Substitutions in a minibinder against a Spirochaetota universal stress protein

The target is a universal stress protein from a Spirochaetota bacterium.

Target sequence: MSNTVLVAIDFSEFSQKILDSGIKIAKGLKGKVDLIHVEEDVYRIRRSHEITPMDEEFFPVIQRFHEARLTQCQKELEKLYKKIPSALRGKKIIVEGHPTEEIAKYIDANKVTVLVIGSHGSSNLPISRLGSTTEKLARKASCSVFIIK

Starting binder sequence: GYKKEEKTLSYKGFTVDATVYIDKETGNPLYVFELEDNDILIKLKPKTMDPEEAIKLLYKVLKN

Co-folded model of the target and the binder:
């Protein structure tokens, strides 16, 4: 297999710019573009401790929200995937879990050549988890990392 | 810790200054390119991309 360029997508307003950069890099490397989105489990975040009666009351609503969110993520990732030239088109991946861990695991398992990610989300909103993910991946990833502003 | 060095890479008149951080525990180098005009920060790990190939790639990408 030739070079693999992994583009991490968070569906921010910058996702298209990041993908465009990944496509250019893959062309230069004569490689392919894989897309990955890691959806954090909203459930896990709210259930860092024992379940209470209040939490049980909200469980069905959270599950429906989660299912709707995953469906929307699949739809949005497909839109971006189809913008990749067919000759450069690699894998399209949606996983649930911790973004840093899942992306690092994918990089190792697929021997990714380059990771392409954004520096931050929206300029007007604090997206501390995305910025933290970028910082951790730049340190943790076993491959080279291109950070696009 | 790390040890810090400065290097300049060039290809066809295109030059990029890199800061090289060498992990004192593992000896693994990390090249950091900060391209202010293009809003690109690169943390290059030579095991996955040779720095000389990286400068050629950047030339292609930044020149279209």
């Amino acid at each position: 297999m030739s070079n693999t360029v992994l583009v991490a997508i968070d569906f921010s307003e910058f996702s298209q710019k990041i993908l465009d950069s990944g496509i250019k890099i893959a062309k230069g490397l004569k490689g392919k573009v894989d897309l990955i989105h890691v959806e954090e489990d909203v459930y896990r975040i709210r259930r860092s401790h024992e379940i209470t009666p209040m939490d049980e009351e909200f469980f069905p609503v959270i599950q429906r929200f989660h299912e709707a969110r995953l469906t929307q993520c699949q739809k949005e990732l497909e839109k971006l995937y189809k913008k990749i030239p067919s000759a450069l088109r690699g894998k399209k991946i949606i996983v649930e879990g911790h973004p840093t861990e899942e992306i690092a695991k994918y990089i190792d398992a697929n021997k990714v050549t380059v990771l392409v990610i954004g520096s931050h989300g929206s300029s007007n909103l604090p997206i501390s988890r995305l910025g933290s993910t970028t910082e951790k991946l730049a340190r943790k990833a076993s491959c080279s990392v291109f950070i696009i502003k | 810790g790390y040890k810090k060095e400065e290097k300049t890479l060039s290809y066809k008149g295109f030059t990029v200054d890199a800061t090289v951080y060498i992990d004192k525990e593992t000896g693994n180098p990390l090249y950091v390119f900060e391209l202010e005009d293009n809003d690109i920060l690169i943390k290059l790990k030579p095991k996955t991309m040779d720095p000389e190939e990286a400068i050629k790639l950047l030339y292609k990408v930044l020149k279209n």

All structures and binding outcomes described here are computed, not measured.

The first mutant, K43Y, is a far better predicted binder than the starting design. Position 43, on the binder's fourth strand, keeps its backbone pairing with target V145 and its contact with A138, while the ring also reaches I147. Tyrosine probably covers this nonpolar patch better than lysine. The mutant becomes the running best.

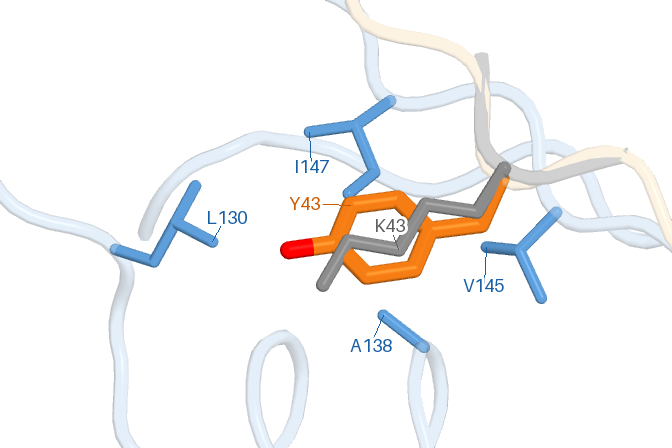
K43Y, with the old side chain gray, the new one orange, and target L130, A138, V145 and I147 blue. Here and below, any dashes link polar atoms that lie close in one sampled model; only those that persist from model to model count as bonds in the text.

With L44F and M49Y, computed binding falls sharply. Strand position 44 grazes target S144 either way, but loop residue M49 lay against target L29, V114 and F146, and tyrosine finds no lasting contact. Losing that hydrophobic fit is a plausible cause, though the substitutions are not tested separately.

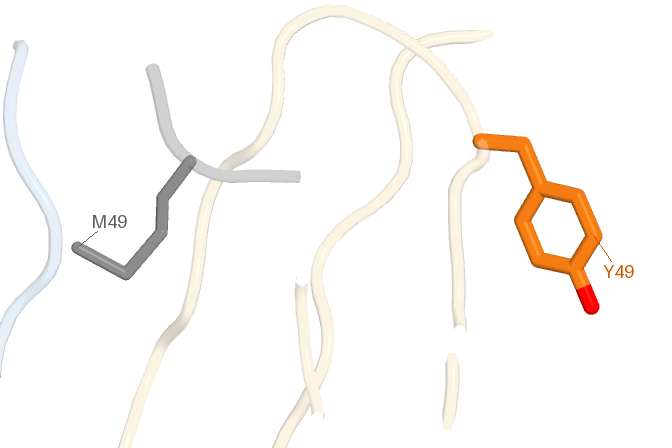
M49Y, with the old binder overlaid on the new pose and no target residue near enough to draw.

K45Q with V61I gives a much poorer predicted binder. In the binder's loop, K45 donates hydrogen bonds to the backbone of target A138, R139 and A141; of these, the shorter, neutral glutamine keeps only A138. On the binder's helix, I61 adds target I25 to its contact with K24, without rescuing the pair.

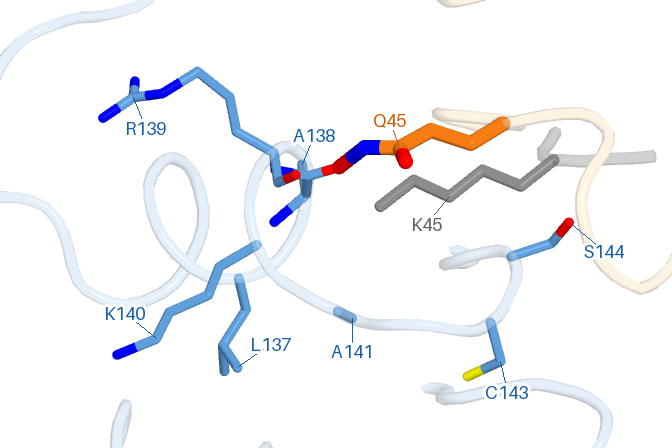
K45Q near target A138, R139, A141 and S144.

The predicted effect of Y43T with T48H is strongly negative. No reliable binding arrangement emerges, so new contacts cannot be described. The pair removes both the ring over target I147 and a loop threonine that hydrogen-bonds to target T113 and S144; either loss could matter.

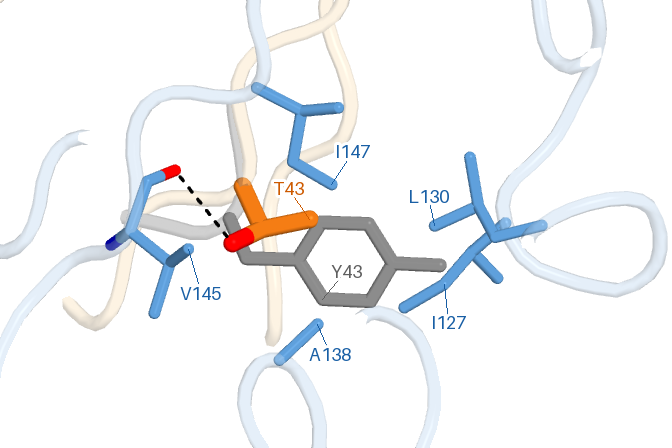
Y43T with target A138, V145 and I147.

L57F is expected to be a much weaker binder. This helix leucine rests against target G28 and L29, and phenylalanine extends to I25 and F146 as well, while binder M49 loses target V114. The added contacts do not explain the decline, although the ring may crowd its surroundings.

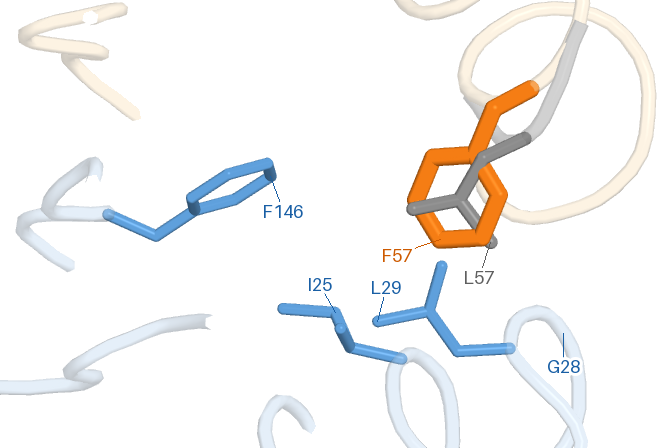
L57F among target I25, G28, L29 and F146.

Computed binding goes up with D39G and L62Y, and both are carried into the running best. Glycine keeps the strand's backbone bond to target K149 but gives up aspartate's other contact with it. On the helix, Y62 brushes target S21, K24 and I25, where leucine had no steady partner. These small changes leave the source of the gain unclear.

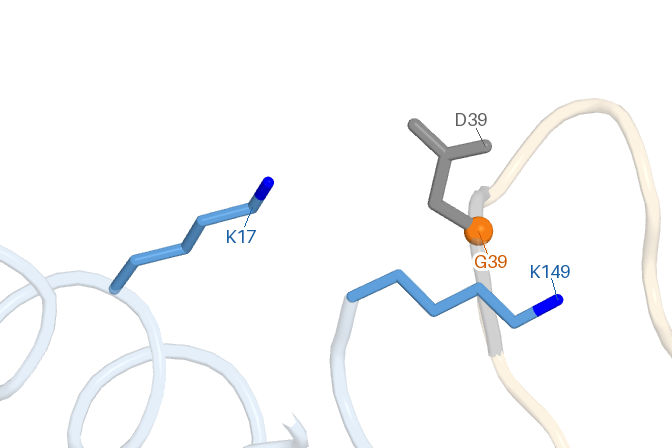
D39G near target K17 and K149.

L44Q is a poorer predicted binder than the new running best. Both side chains only skim target S144, but binder T48 loses a hydrogen bond to S144 and binder M49 leaves target F146. Leucine may therefore help indirectly, by positioning the following loop.

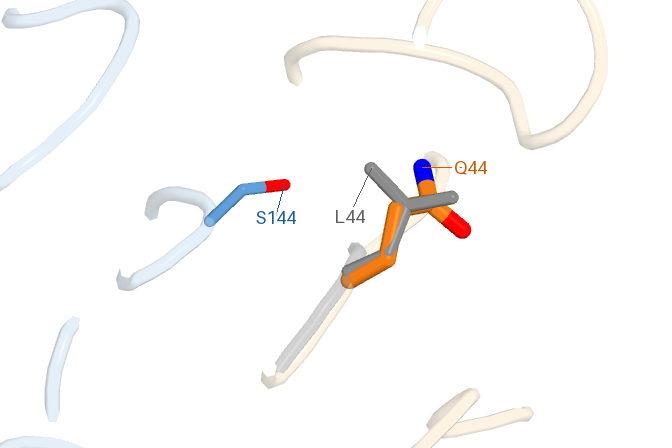
L44Q beside target S144.

For Y43R with Y62L, the predicted effect is negative. In the running best, Y43 hydrogen-bonds to target E135 and lies against A138, R139 and I147. Arginine bonds to the A138 backbone but loses the other residues, forming no salt bridge with E135. Restoring L62 also removes the light helix contacts, so the cause may be shared.

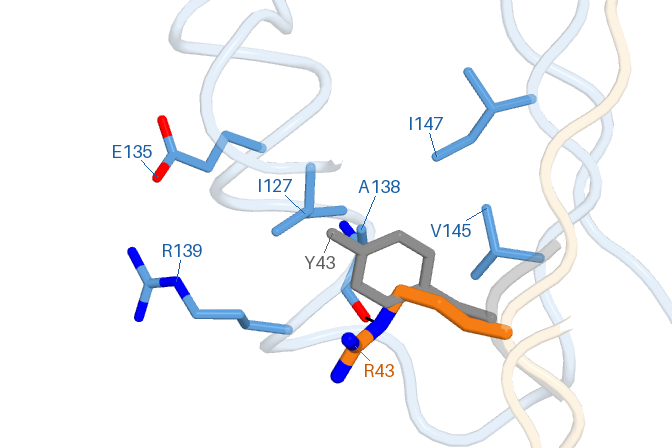
Y43R with target E135, A138, R139 and I147.

Combining L57S and Y62W sends computed binding steeply down. The small, polar serine abandons target G28 and L29, while tryptophan settles against target I25. The added aromatic contact apparently cannot offset the missing leucine, though neither substitution is isolated.

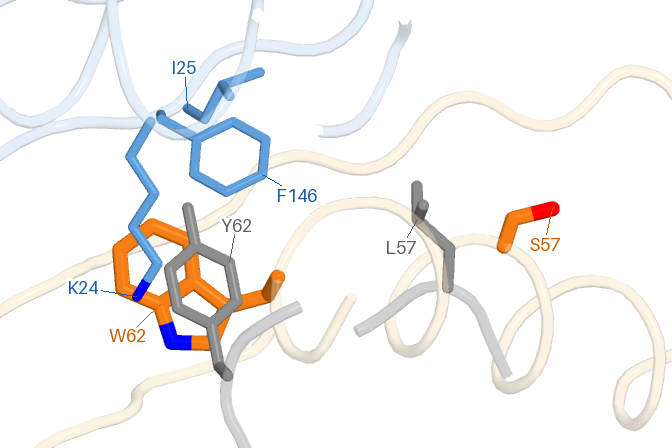
Y62W and L57S near target K24, I25 and F146, with the old binder overlaid on the new pose.

K45F is expected to be a weaker binder. The ring cannot donate lysine's hydrogen bonds to the target backbone. The binder shifts, and F45 takes up contacts formerly made by Y43, lying against target A138 and I147 and pairing with V145. This suggests that lysine helps set the alignment of the paired strands.

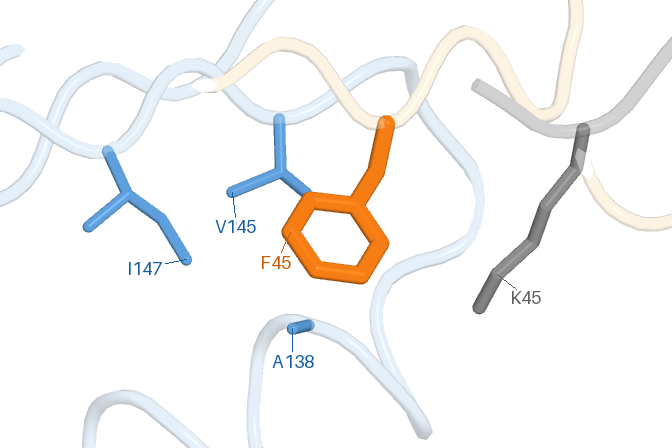
K45F near target A138, V145 and I147, with the old binder overlaid on the new pose.

Y43R together with A54V makes a far poorer predicted binder. Arginine again loses target E135, R139 and I147, and binder K45 loses its bonds to the backbone of target A138 and R139. On the helix, V54 just reaches target F146, whereas alanine had no steady contact. Both arginine mutants disturb K45, but valine's share of this decline is unknown.

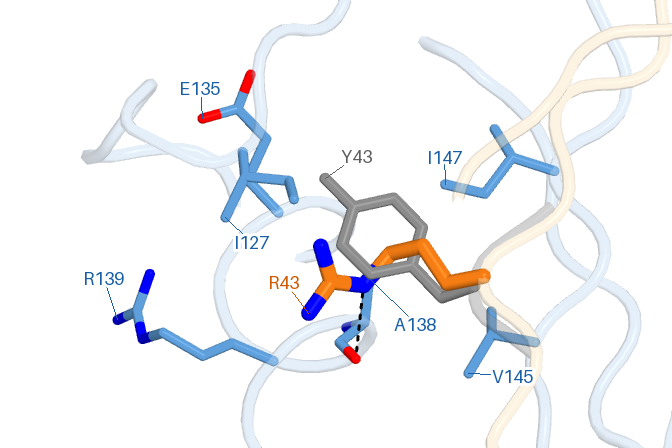
Y43R beside target E135, A138, R139 and I147.

With I42K and L57N, the predicted effect is severely negative, and the binder cannot be placed reliably. Strand residue I42 sat against target F146, and L57 against target G28 and L29. Charged and polar replacements probably suit this hydrophobic surface badly, though their separate effects are unresolved.

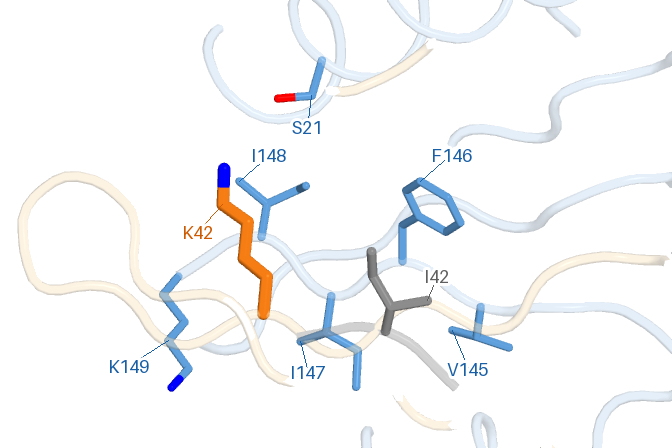
I42K near target F146 and I148, with the mutant overlaid on the earlier design's pose.

L41Y leaves computed binding essentially unchanged, and L41 stays. Tyrosine preserves the strand's pairing and contact with target I147, adds P126, I127, L130 and K149, and hydrogen-bonds to the L125 backbone. The position evidently has room for a ring, but why the extra contacts bring no gain is unclear.

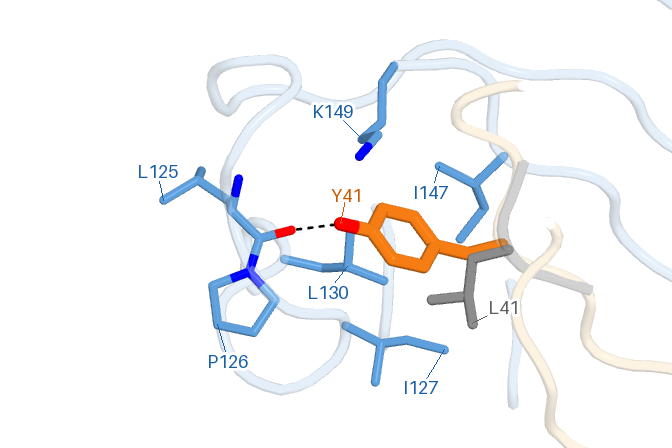
L41Y with target L125, P126, I127, L130, I147 and K149.

The mutant carrying K45M and L57K is expected to be a far weaker binder. Methionine lacks the amine that bonded to the target backbone and merely grazes S144 and V145, while K57 only skims target L29 and S144. The binder shifts, and its G39 no longer pairs with target K149. Either substitution could be responsible.

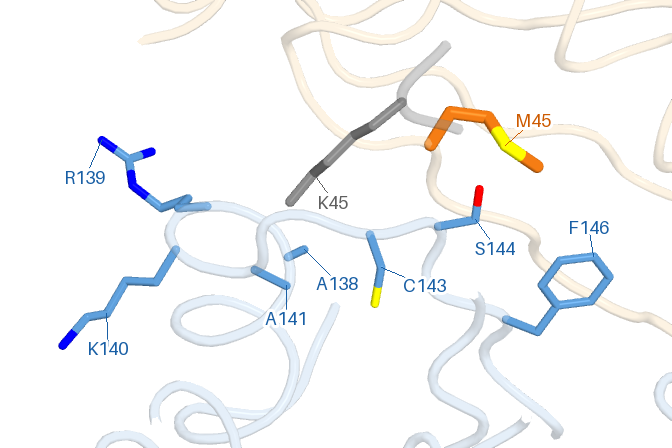
K45M near target A138, R139, A141 and S144.

Computed binding goes down with E34R and Y43F. On the binder's third strand, E34 formed a salt bridge with target K149, which the like-charged arginine cannot make. F43 retains target A138 and I147 but loses R139 and, lacking a hydroxyl, the bond to E135. Both lost polar interactions may contribute.

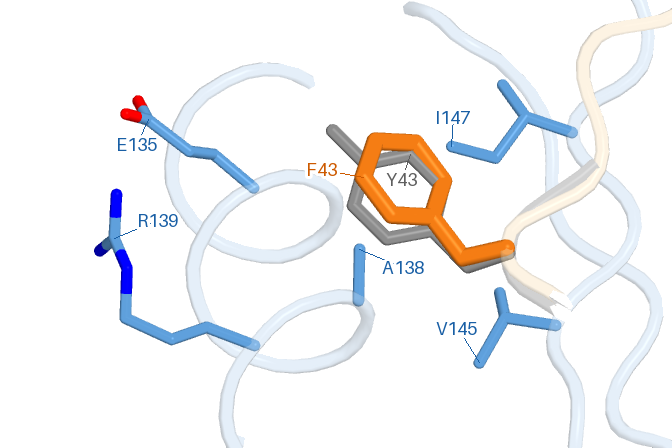
Y43F with target E135, A138, R139 and I147.

L30F with L44K yields a much poorer predicted binder. Position 30, on the third strand, trades a faint contact with target R139 for one with I127. K44 now bonds to the backbone of target A138, R139 and A141, the site K45 held, and the binder shifts, losing its bonds to target K149. The new lysine may pull the strand out of alignment, though it is not tested alone.

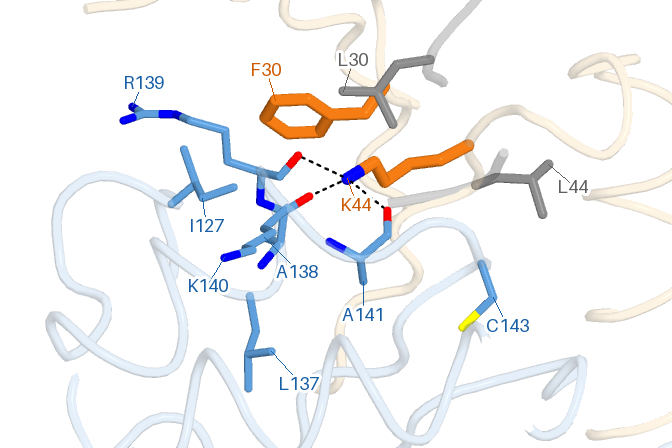
L44K and L30F with target I127, A138, R139 and A141.

The best design overall carries D39G, K43Y and L62Y. It is a far better predicted binder than the start, and its interface is modelled with confidence.

Final binder sequence: GYKKEEKTLSYKGFTVDATVYIDKETGNPLYVFELEDNGILIYLKPKTMDPEEAIKLLYKVYKN

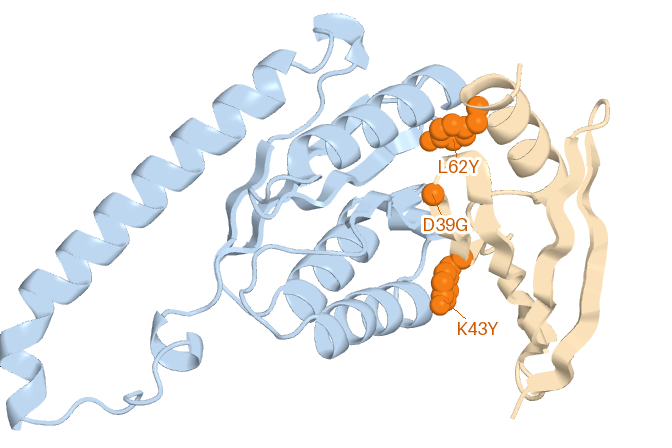
The final complex, with the target pale blue, the binder pale orange and the changed side chains as orange spheres.

The predictions favor a binder strand paired with target V145, I147 and K149 through positions 43, 41 and 39. Tyrosine is preferred at 43, where its ring covers target A138 and I147 and its hydroxyl reaches E135. In the loop, they favor lysine at 45, bonding to the target backbone at A138, R139 and A141, and retain T48 for hydrogen bonds to target T113 and S144. Binder I40, I42, M49, L57, L58 and V61 supply hydrophobic side chains to the surface around target K24, L29, F146 and I148, while an acid at 34 complements target K149. G39 and Y62 are favored as a pair, and position 41 accepts leucine or tyrosine.

The predictions argue against replacing K45 or L44, and against phenylalanine at 57. Polar residues at 42 or 57 and tyrosine at 49 also look unfavorable, though that evidence comes only from double mutants. Extra contacts alone do not ensure better computed binding.